Substitutions in a minibinder against a YokU family protein

The target was a YokU family protein from Bacillaceae.

Target sequence: MNRSVNKDITCEWCGGKAFEGEGTVYWELPDGSRAIEITATPTVICKECEMAYQSDNVTKEIEDQLFLVDKKKIGSSISFKELMEVLDC

Starting binder sequence: SAFIRRHIRLVRQAYQYVLSLYMNIMSSSKPSKKLIRKFKKFYNKGMSMIDFLLKITSSRKNRMFLRRAKMKLKRMLAEVEAKN

A model of the two together, with the target as the first chain:
Amino acid sequence: MNRSVNKDITCEWCGGKAFEGEGTVYWELPDGSRAIEITATPTVICKECEMAYQSDNVTKEIEDQLFLVDKKKIGSSISFKELMEVLDC
Amino acid sequence: SAFIRRHIRLVRQAYQYVLSLYMNIMSSSKPSKKLIRKFKKFYNKGMSMIDFLLKITSSRKNRMFLRRAKMKLKRMLAEVEAKN
Repeated sequence: MNRSVNKDITCEWCGGKAFEGEGTVYWELPDGSRAIEITATPTVICKECEMAYQSDNVTKEIEDQLFLVDKKKIGSSISFKELMEVLDC
Repeated sequence: SAFIRRHIRLVRQAYQYVLSLYMNIMSSSKPSKKLIRKFKKFYNKGMSMIDFLLKITSSRKNRMFLRRAKMKLKRMLAEVEAKN
């Protein structure tokens, strides 16, 4: 019938039509020492204003994980799924 | 207030997006004009929102965050302009 469609969302910035996709984002470590590249991150992408951002839930997941993990276990680039799989000490 | 908390969230989103565009520009030997234009667009939107919030919030935590974000955004723009 129809193709599988990403979930439709209202853009928090412009109120226009947005969808969930994946993006590469750069995230500063909590100590501010460096930024890491997080690939394949769930990302809200707006078709109207061209903004891309992470939902509050995804932001919290990233920040909580980066706070808990041993930063030596993360290189300069990691996928979102791999980041969530890094174990605490 | 809810209004201020919502706009602080928007500033955080703008900051992260501008940072990602900045990193893409700085890692490219010849960043596209479209990429640089998008960086400047959201830099300006983020800066305008920061300046507005600084006029209306008295929260030390919010002001500290906003000033720090503003300083970092300005540094990113300076580096982008120096490269290009």

All structures and binding effects described here were predicted by computation, and none was measured experimentally.

1. The first design changed the binder from L to E at position 10 and from F to Q at position 42. Predicted binding was greatly reduced, and the starting sequence remained the incumbent, or best design so far. L10, in helix 1, had rested against target E12 and W13, and F42, in helix 2, against target E50 and M51. The altered binder could not be placed reliably on the target, so its contacts were unknown. Loss of nonpolar surface was a plausible cause, but neither substitution could be blamed individually.

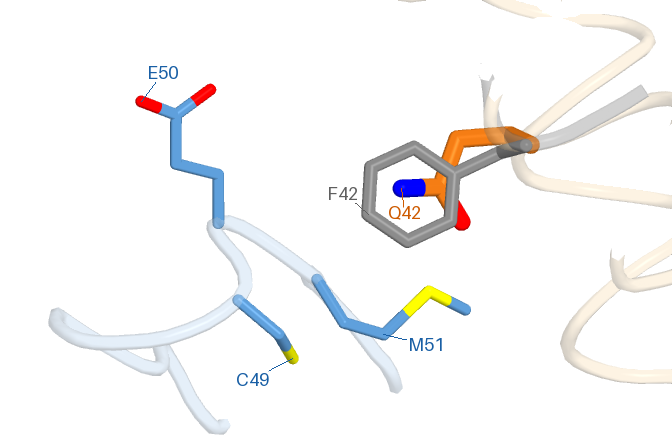
F to Q at position 42, with the old side chain in gray, the new one in orange, and target C49, E50 and M51 in blue. Only one of the repeated predictions is pictured each time, with dashes for its possible hydrogen bonds; the text goes by what most predictions agree on, which may be fewer bonds.

2. Substituting Y to R at position 17, in helix 1, reduced predicted binding, and the incumbent stood. Like tyrosine, arginine formed a hydrogen bond to the backbone of target E50 and lay against target M51 and A52. The contacts therefore did not explain the loss, although a charged group may be less suitable than an aromatic ring beside these nonpolar residues.

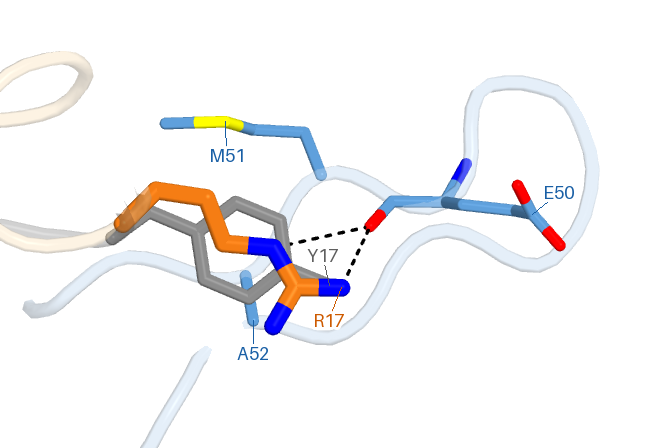
Y to R at position 17, beside target E50, M51 and A52.

3. With M to I at position 23, in helix 1, predicted binding was essentially unchanged. Both side chains touched target Y26, whose ring apparently accepted a flexible or a branched nonpolar partner about equally. The incumbent kept methionine.

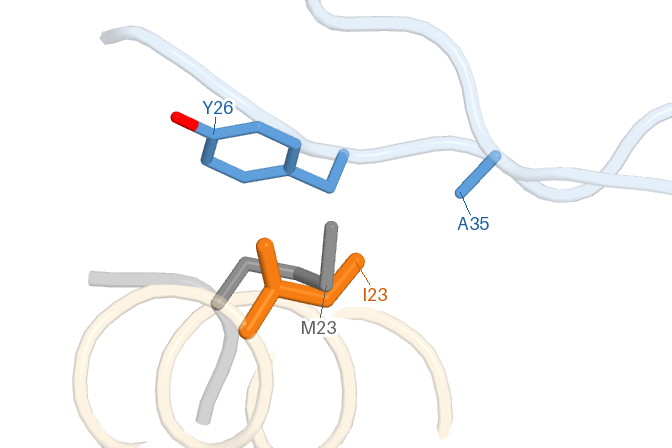
M to I at position 23, with target Y26 and A35.

4. The substitution S to A at position 28 left predicted binding about the same and was not adopted. Neither residue made lasting contact with the target from this binder loop, so removing the hydroxyl took nothing evident from the interface.

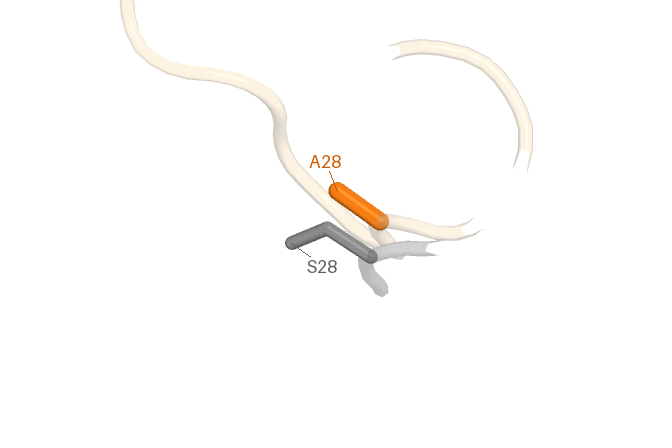
S to A at position 28, with no target residue near enough to be drawn.

5. Changing R to K at position 6, in helix 1, made no appreciable difference to predicted binding. Arginine had donated a hydrogen bond to the backbone of target E12. Lysine kept the positive charge but found no stable partner, and binder Q13 also lost its hydrogen bond to E12. These bonds seemed to contribute little, though arginine stayed in the incumbent.

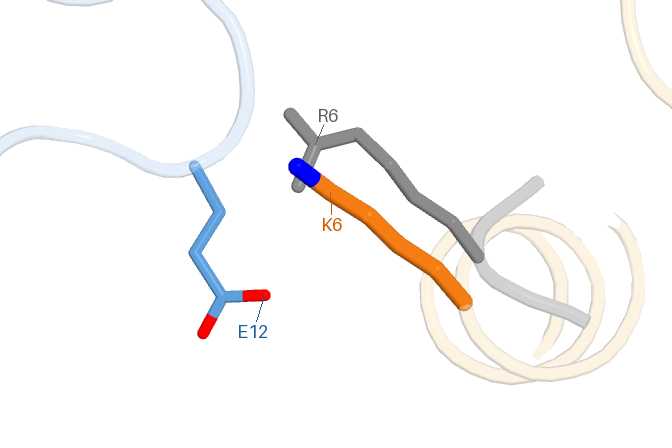
R to K at position 6, near target E12.

6. This design combined Q to K at position 13 with L to R at position 19, both in helix 1. Predicted binding was sharply reduced, and neither was kept. Q13 had hydrogen bonded to target E12 and W13; lysine instead formed salt bridges with target E12 and D56, while preserving contact with target Y53. L19 had touched target Y26 and E28; arginine left Y26 and added a salt bridge to E28. Binder R9 also lost its salt bridge to target E12. The new charge pairs perhaps failed to repay the lost interactions and the cost of shedding water, but each substitution's share was unresolved.

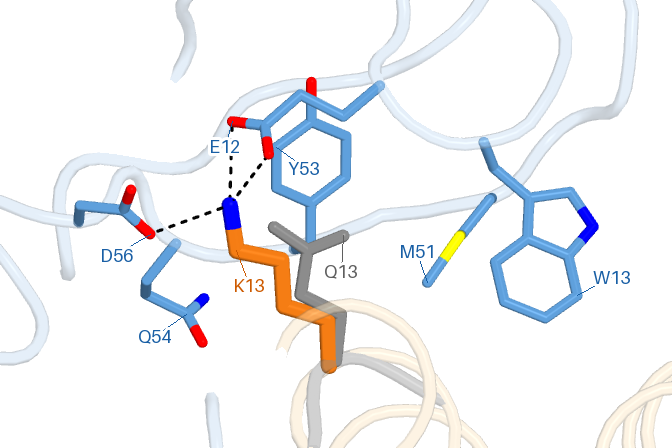
Q to K at position 13, among target E12, W13, Y53 and D56.

7. Substituting Y to K at position 17 greatly reduced predicted binding, so tyrosine was retained. Lysine still reached target M51, but lacked tyrosine's contact with target A52 and its hydrogen bond to the target E50 backbone. Elsewhere, binder F42 lost contact with E50, while binder Q13 settled against target W13. Together with the arginine result, this suggested that positive charge was poorly suited to position 17.

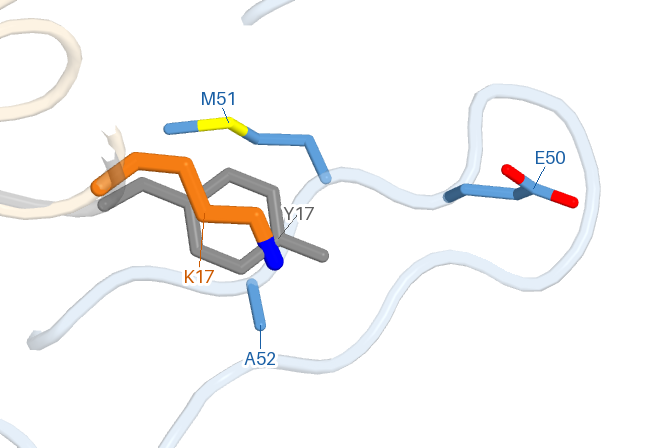
Y to K at position 17, beside target E50, M51 and A52.

8. With Q to M at position 13, predicted binding was improved, and this design became the incumbent. Methionine gave up glutamine's hydrogen bonds to target E12 and W13 and nestled among target E12, W13, M51 and Y53. Binder R9 gained a hydrogen bond to the backbone of target Q54, while binder F42 lost contact with target E50. A flexible nonpolar side chain probably suited this largely hydrophobic patch because it could fill the space without burying a polar amide.

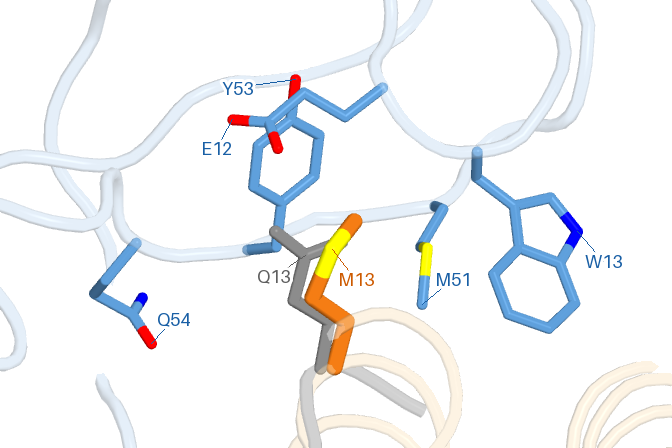
Q to M at position 13, among target E12, W13, M51 and Y53.

9. The substitution A to I at position 14, in helix 1, reduced predicted binding and was discarded. Alanine had touched target W13, and isoleucine reached target M51 as well. However, binder R9 lost its hydrogen bond to target Q54, and binder F42 and K45 lost contact with target C49 and W13, respectively. The larger, branched side chain may have crowded the interface and displaced its neighbors.

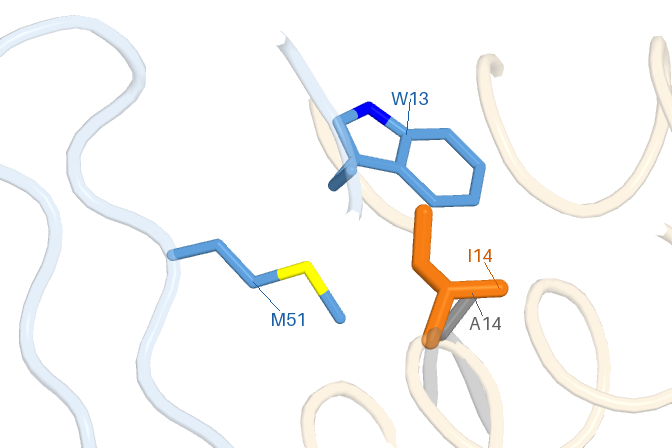
A to I at position 14, with target W13 and M51.

10. Changing L to F at position 19 improved predicted binding, and phenylalanine was carried forward alongside M13. The ring preserved leucine's contacts with target Y26 and E28 and extended to target A35. Binder Q16 also gained a hydrogen bond to the backbone of target Y26. There appeared to be room here for a broad, flat side chain to cover more of the target's strands.

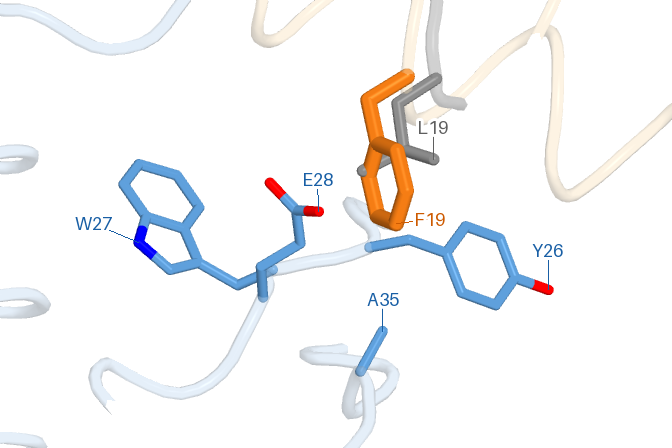
L to F at position 19, with target Y26, W27, E28 and A35.

11. This design paired K to I at position 38 with M to K at position 49, both in helix 2. Predicted binding was improved, and both entered the incumbent. K38 had only grazed target E50, whereas isoleucine sat against it, and binder K41 gained a salt bridge to the same glutamate. Lysine at 49 lay against target W13 as methionine had, although binder M13 lost its contact with that ring. A closer fit around E50 might explain the gain, but neither substitution was tested alone.

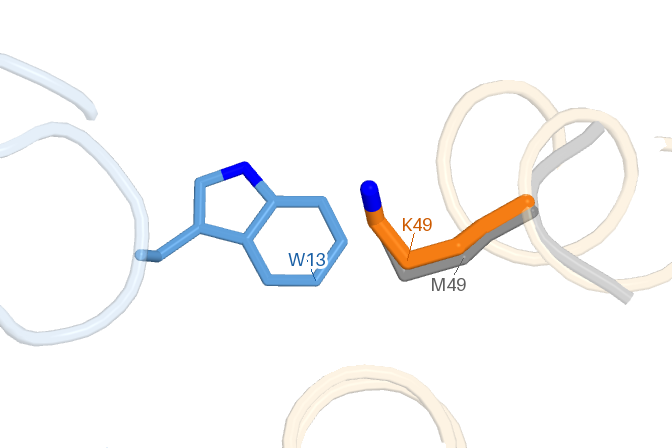
M to K at position 49, beside target W13.

12. After the substitution F to E at position 19, predicted binding was reduced, and the incumbent kept phenylalanine. The ring's contacts with target Y26, E28 and A35 gave way to a negative charge close to E28. Binder Y15 lost its hydrogen bond to E28, and binder R9 lost its hydrogen bond to target Q54 and its close fit against target D56, though binder S20 gained contact with Y26. Charge repulsion and lost nonpolar coverage probably both contributed.

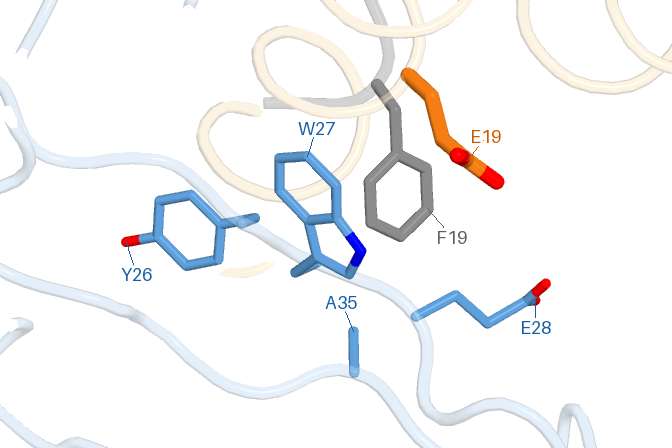
F to E at position 19, with target Y26, W27, E28 and A35.

13. A design carrying Y to V at position 17 showed reduced predicted binding and was set aside. Valine touched target M51 and Y53, but lost tyrosine's interactions with target A52 and the E50 backbone. Binder M13 regained target W13, yet binder I38 lost its contact with E50, binder K41 its salt bridge to E50, and binder R9 its hydrogen bond to target Q54. Valine may have been too short to support the surrounding interface, and its branching near the backbone is also less favorable in a helix.

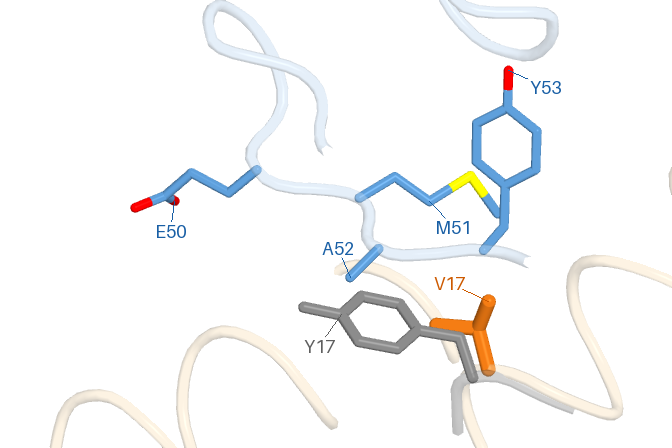
Y to V at position 17, beside target E50, M51, A52 and Y53.

14. Combining L to E at position 10 with I to Y at position 38 reduced predicted binding, leaving the incumbent in place. Glutamate touched target W13 as leucine had, and tyrosine maintained contact with target E50 while adding a hydrogen bond to it. Binder R37 lost a salt bridge to E50, and target W13 lost contact with binder F42 while gaining binder M13. A carboxylate beside the tryptophan ring may have been unfavorable, as in design 1, but again a second substitution confounded the result.

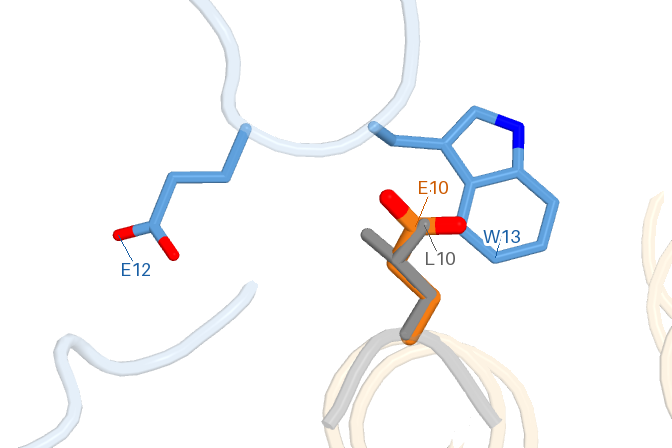
L to E at position 10, with target E12 and W13.

15. With N to F at position 24, in helix 1, predicted binding was effectively unchanged. Asparagine had made only glancing contact with target Y26, whereas phenylalanine lay against target T24 and Y26. The added contact brought no evident benefit, for reasons the structure did not reveal, and asparagine was retained.

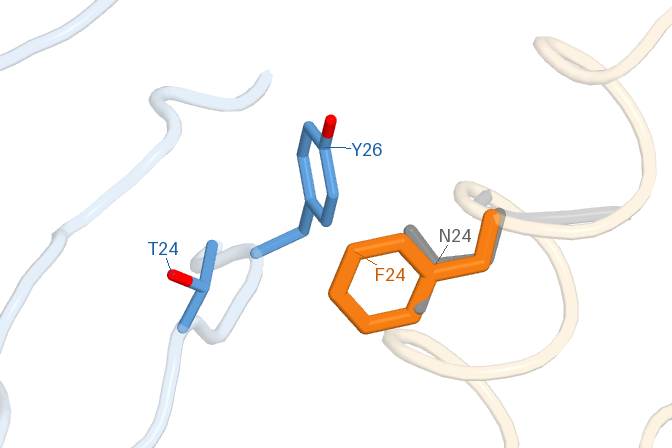
N to F at position 24, with target T24 and Y26.

16. Substituting Y to L at position 17 left predicted binding about level with the incumbent, which kept tyrosine. Leucine contacted target M51 without reaching target A52 or bonding to the target E50 backbone. That hydrogen bond thus appeared dispensable: leucine lacked it and was tolerated, whereas arginine had kept it and fared worse. Although the incumbent had changed between tests, a preference for a sizable, uncharged side chain fitted all the variants at this position.

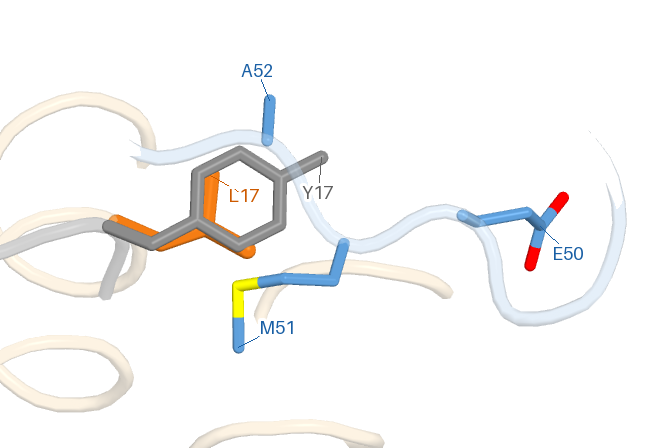
Y to L at position 17, beside target E50, M51 and A52.

17. The substitution K to Y at position 49 had little effect on predicted binding and was not carried forward. Tyrosine rested against target W13, as lysine and the original methionine had. Each offers hydrocarbon surface to the ring, which suggested that lysine's charge was not essential here.

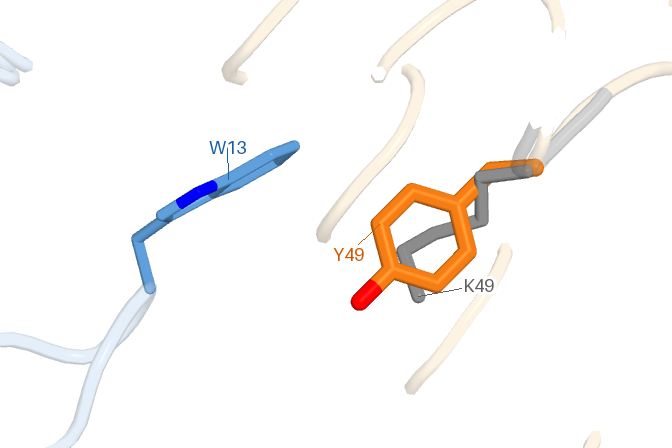
K to Y at position 49, beside target W13.

18. Changing T to A at position 57, in a binder loop, left predicted binding practically unchanged. Neither side chain engaged the target consistently, which fitted the neutral outcome, and the incumbent kept threonine.

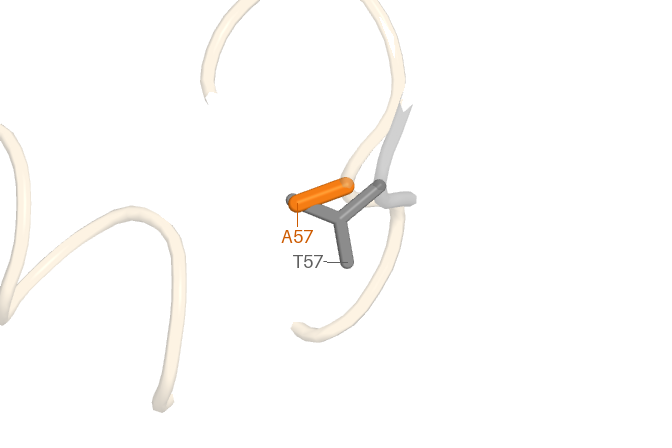
T to A at position 57, with no target residue near enough to be drawn.

The best design overall was design 11, whose predicted binding was greatly improved over the start and whose interface was modelled with confidence. It carried Q to M at position 13, L to F at position 19, K to I at position 38 and M to K at position 49.

Final binder sequence: SAFIRRHIRLVRMAYQYVFSLYMNIMSSSKPSKKLIRIFKKFYNKGMSKIDFLLKITSSRKNRMFLRRAKMKLKRMLAEVEAKN

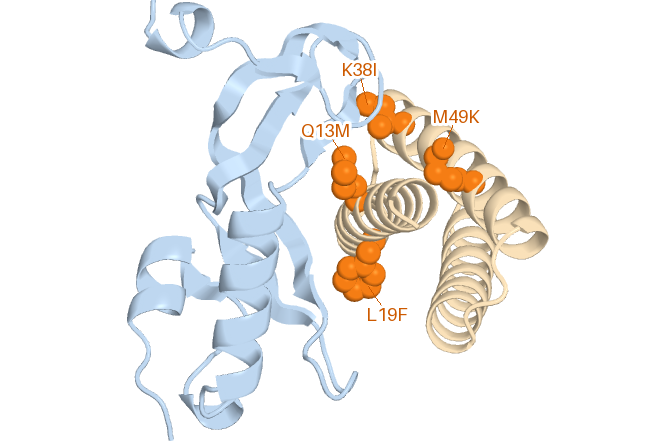
The whole final complex, with the target in pale blue, the binder in pale orange, and side chains that differ from the start as orange spheres.

For this target, the predictions favored a largely nonpolar face on binder helix 1. They preferred flexible methionine at position 13, against target M51 and Y53, and aromatic phenylalanine at position 19, across target Y26, E28 and A35. Position 17 called for a substantial uncharged residue, tyrosine or leucine, against target M51. Beside target W13, small alanine suited position 14, and leucine remained at position 10. Position 23 accepted methionine or isoleucine. On helix 2, binder F42 covered target W13 and C49 through M51, while I38 and K49 were favored as a pair, with tyrosine also tolerated at 49.

Around these residues, the favored model paired binder R6, R9 and R12 with the acidic target residues E12, D56 and E63 as a group, binder R37 and K41 with target E50, and binder Y15 and K72 with target E28. Binder Q16 and S20 bonded to the backbone of target Y26. Most of these polar positions were never varied, so their importance was uncertain.

The predictions argued against positive charge or short valine at 17, bulky isoleucine at 14, and negative charge at 19. Glutamate at 10, lysine at 13, arginine at 19, tyrosine at 38 and glutamine at 42 appeared only in unfavorable pairs, so the evidence against each was less direct. Overall, the predictions favored well-fitted nonpolar side chains at the center of the interface over extra hydrogen bonds or salt bridges there.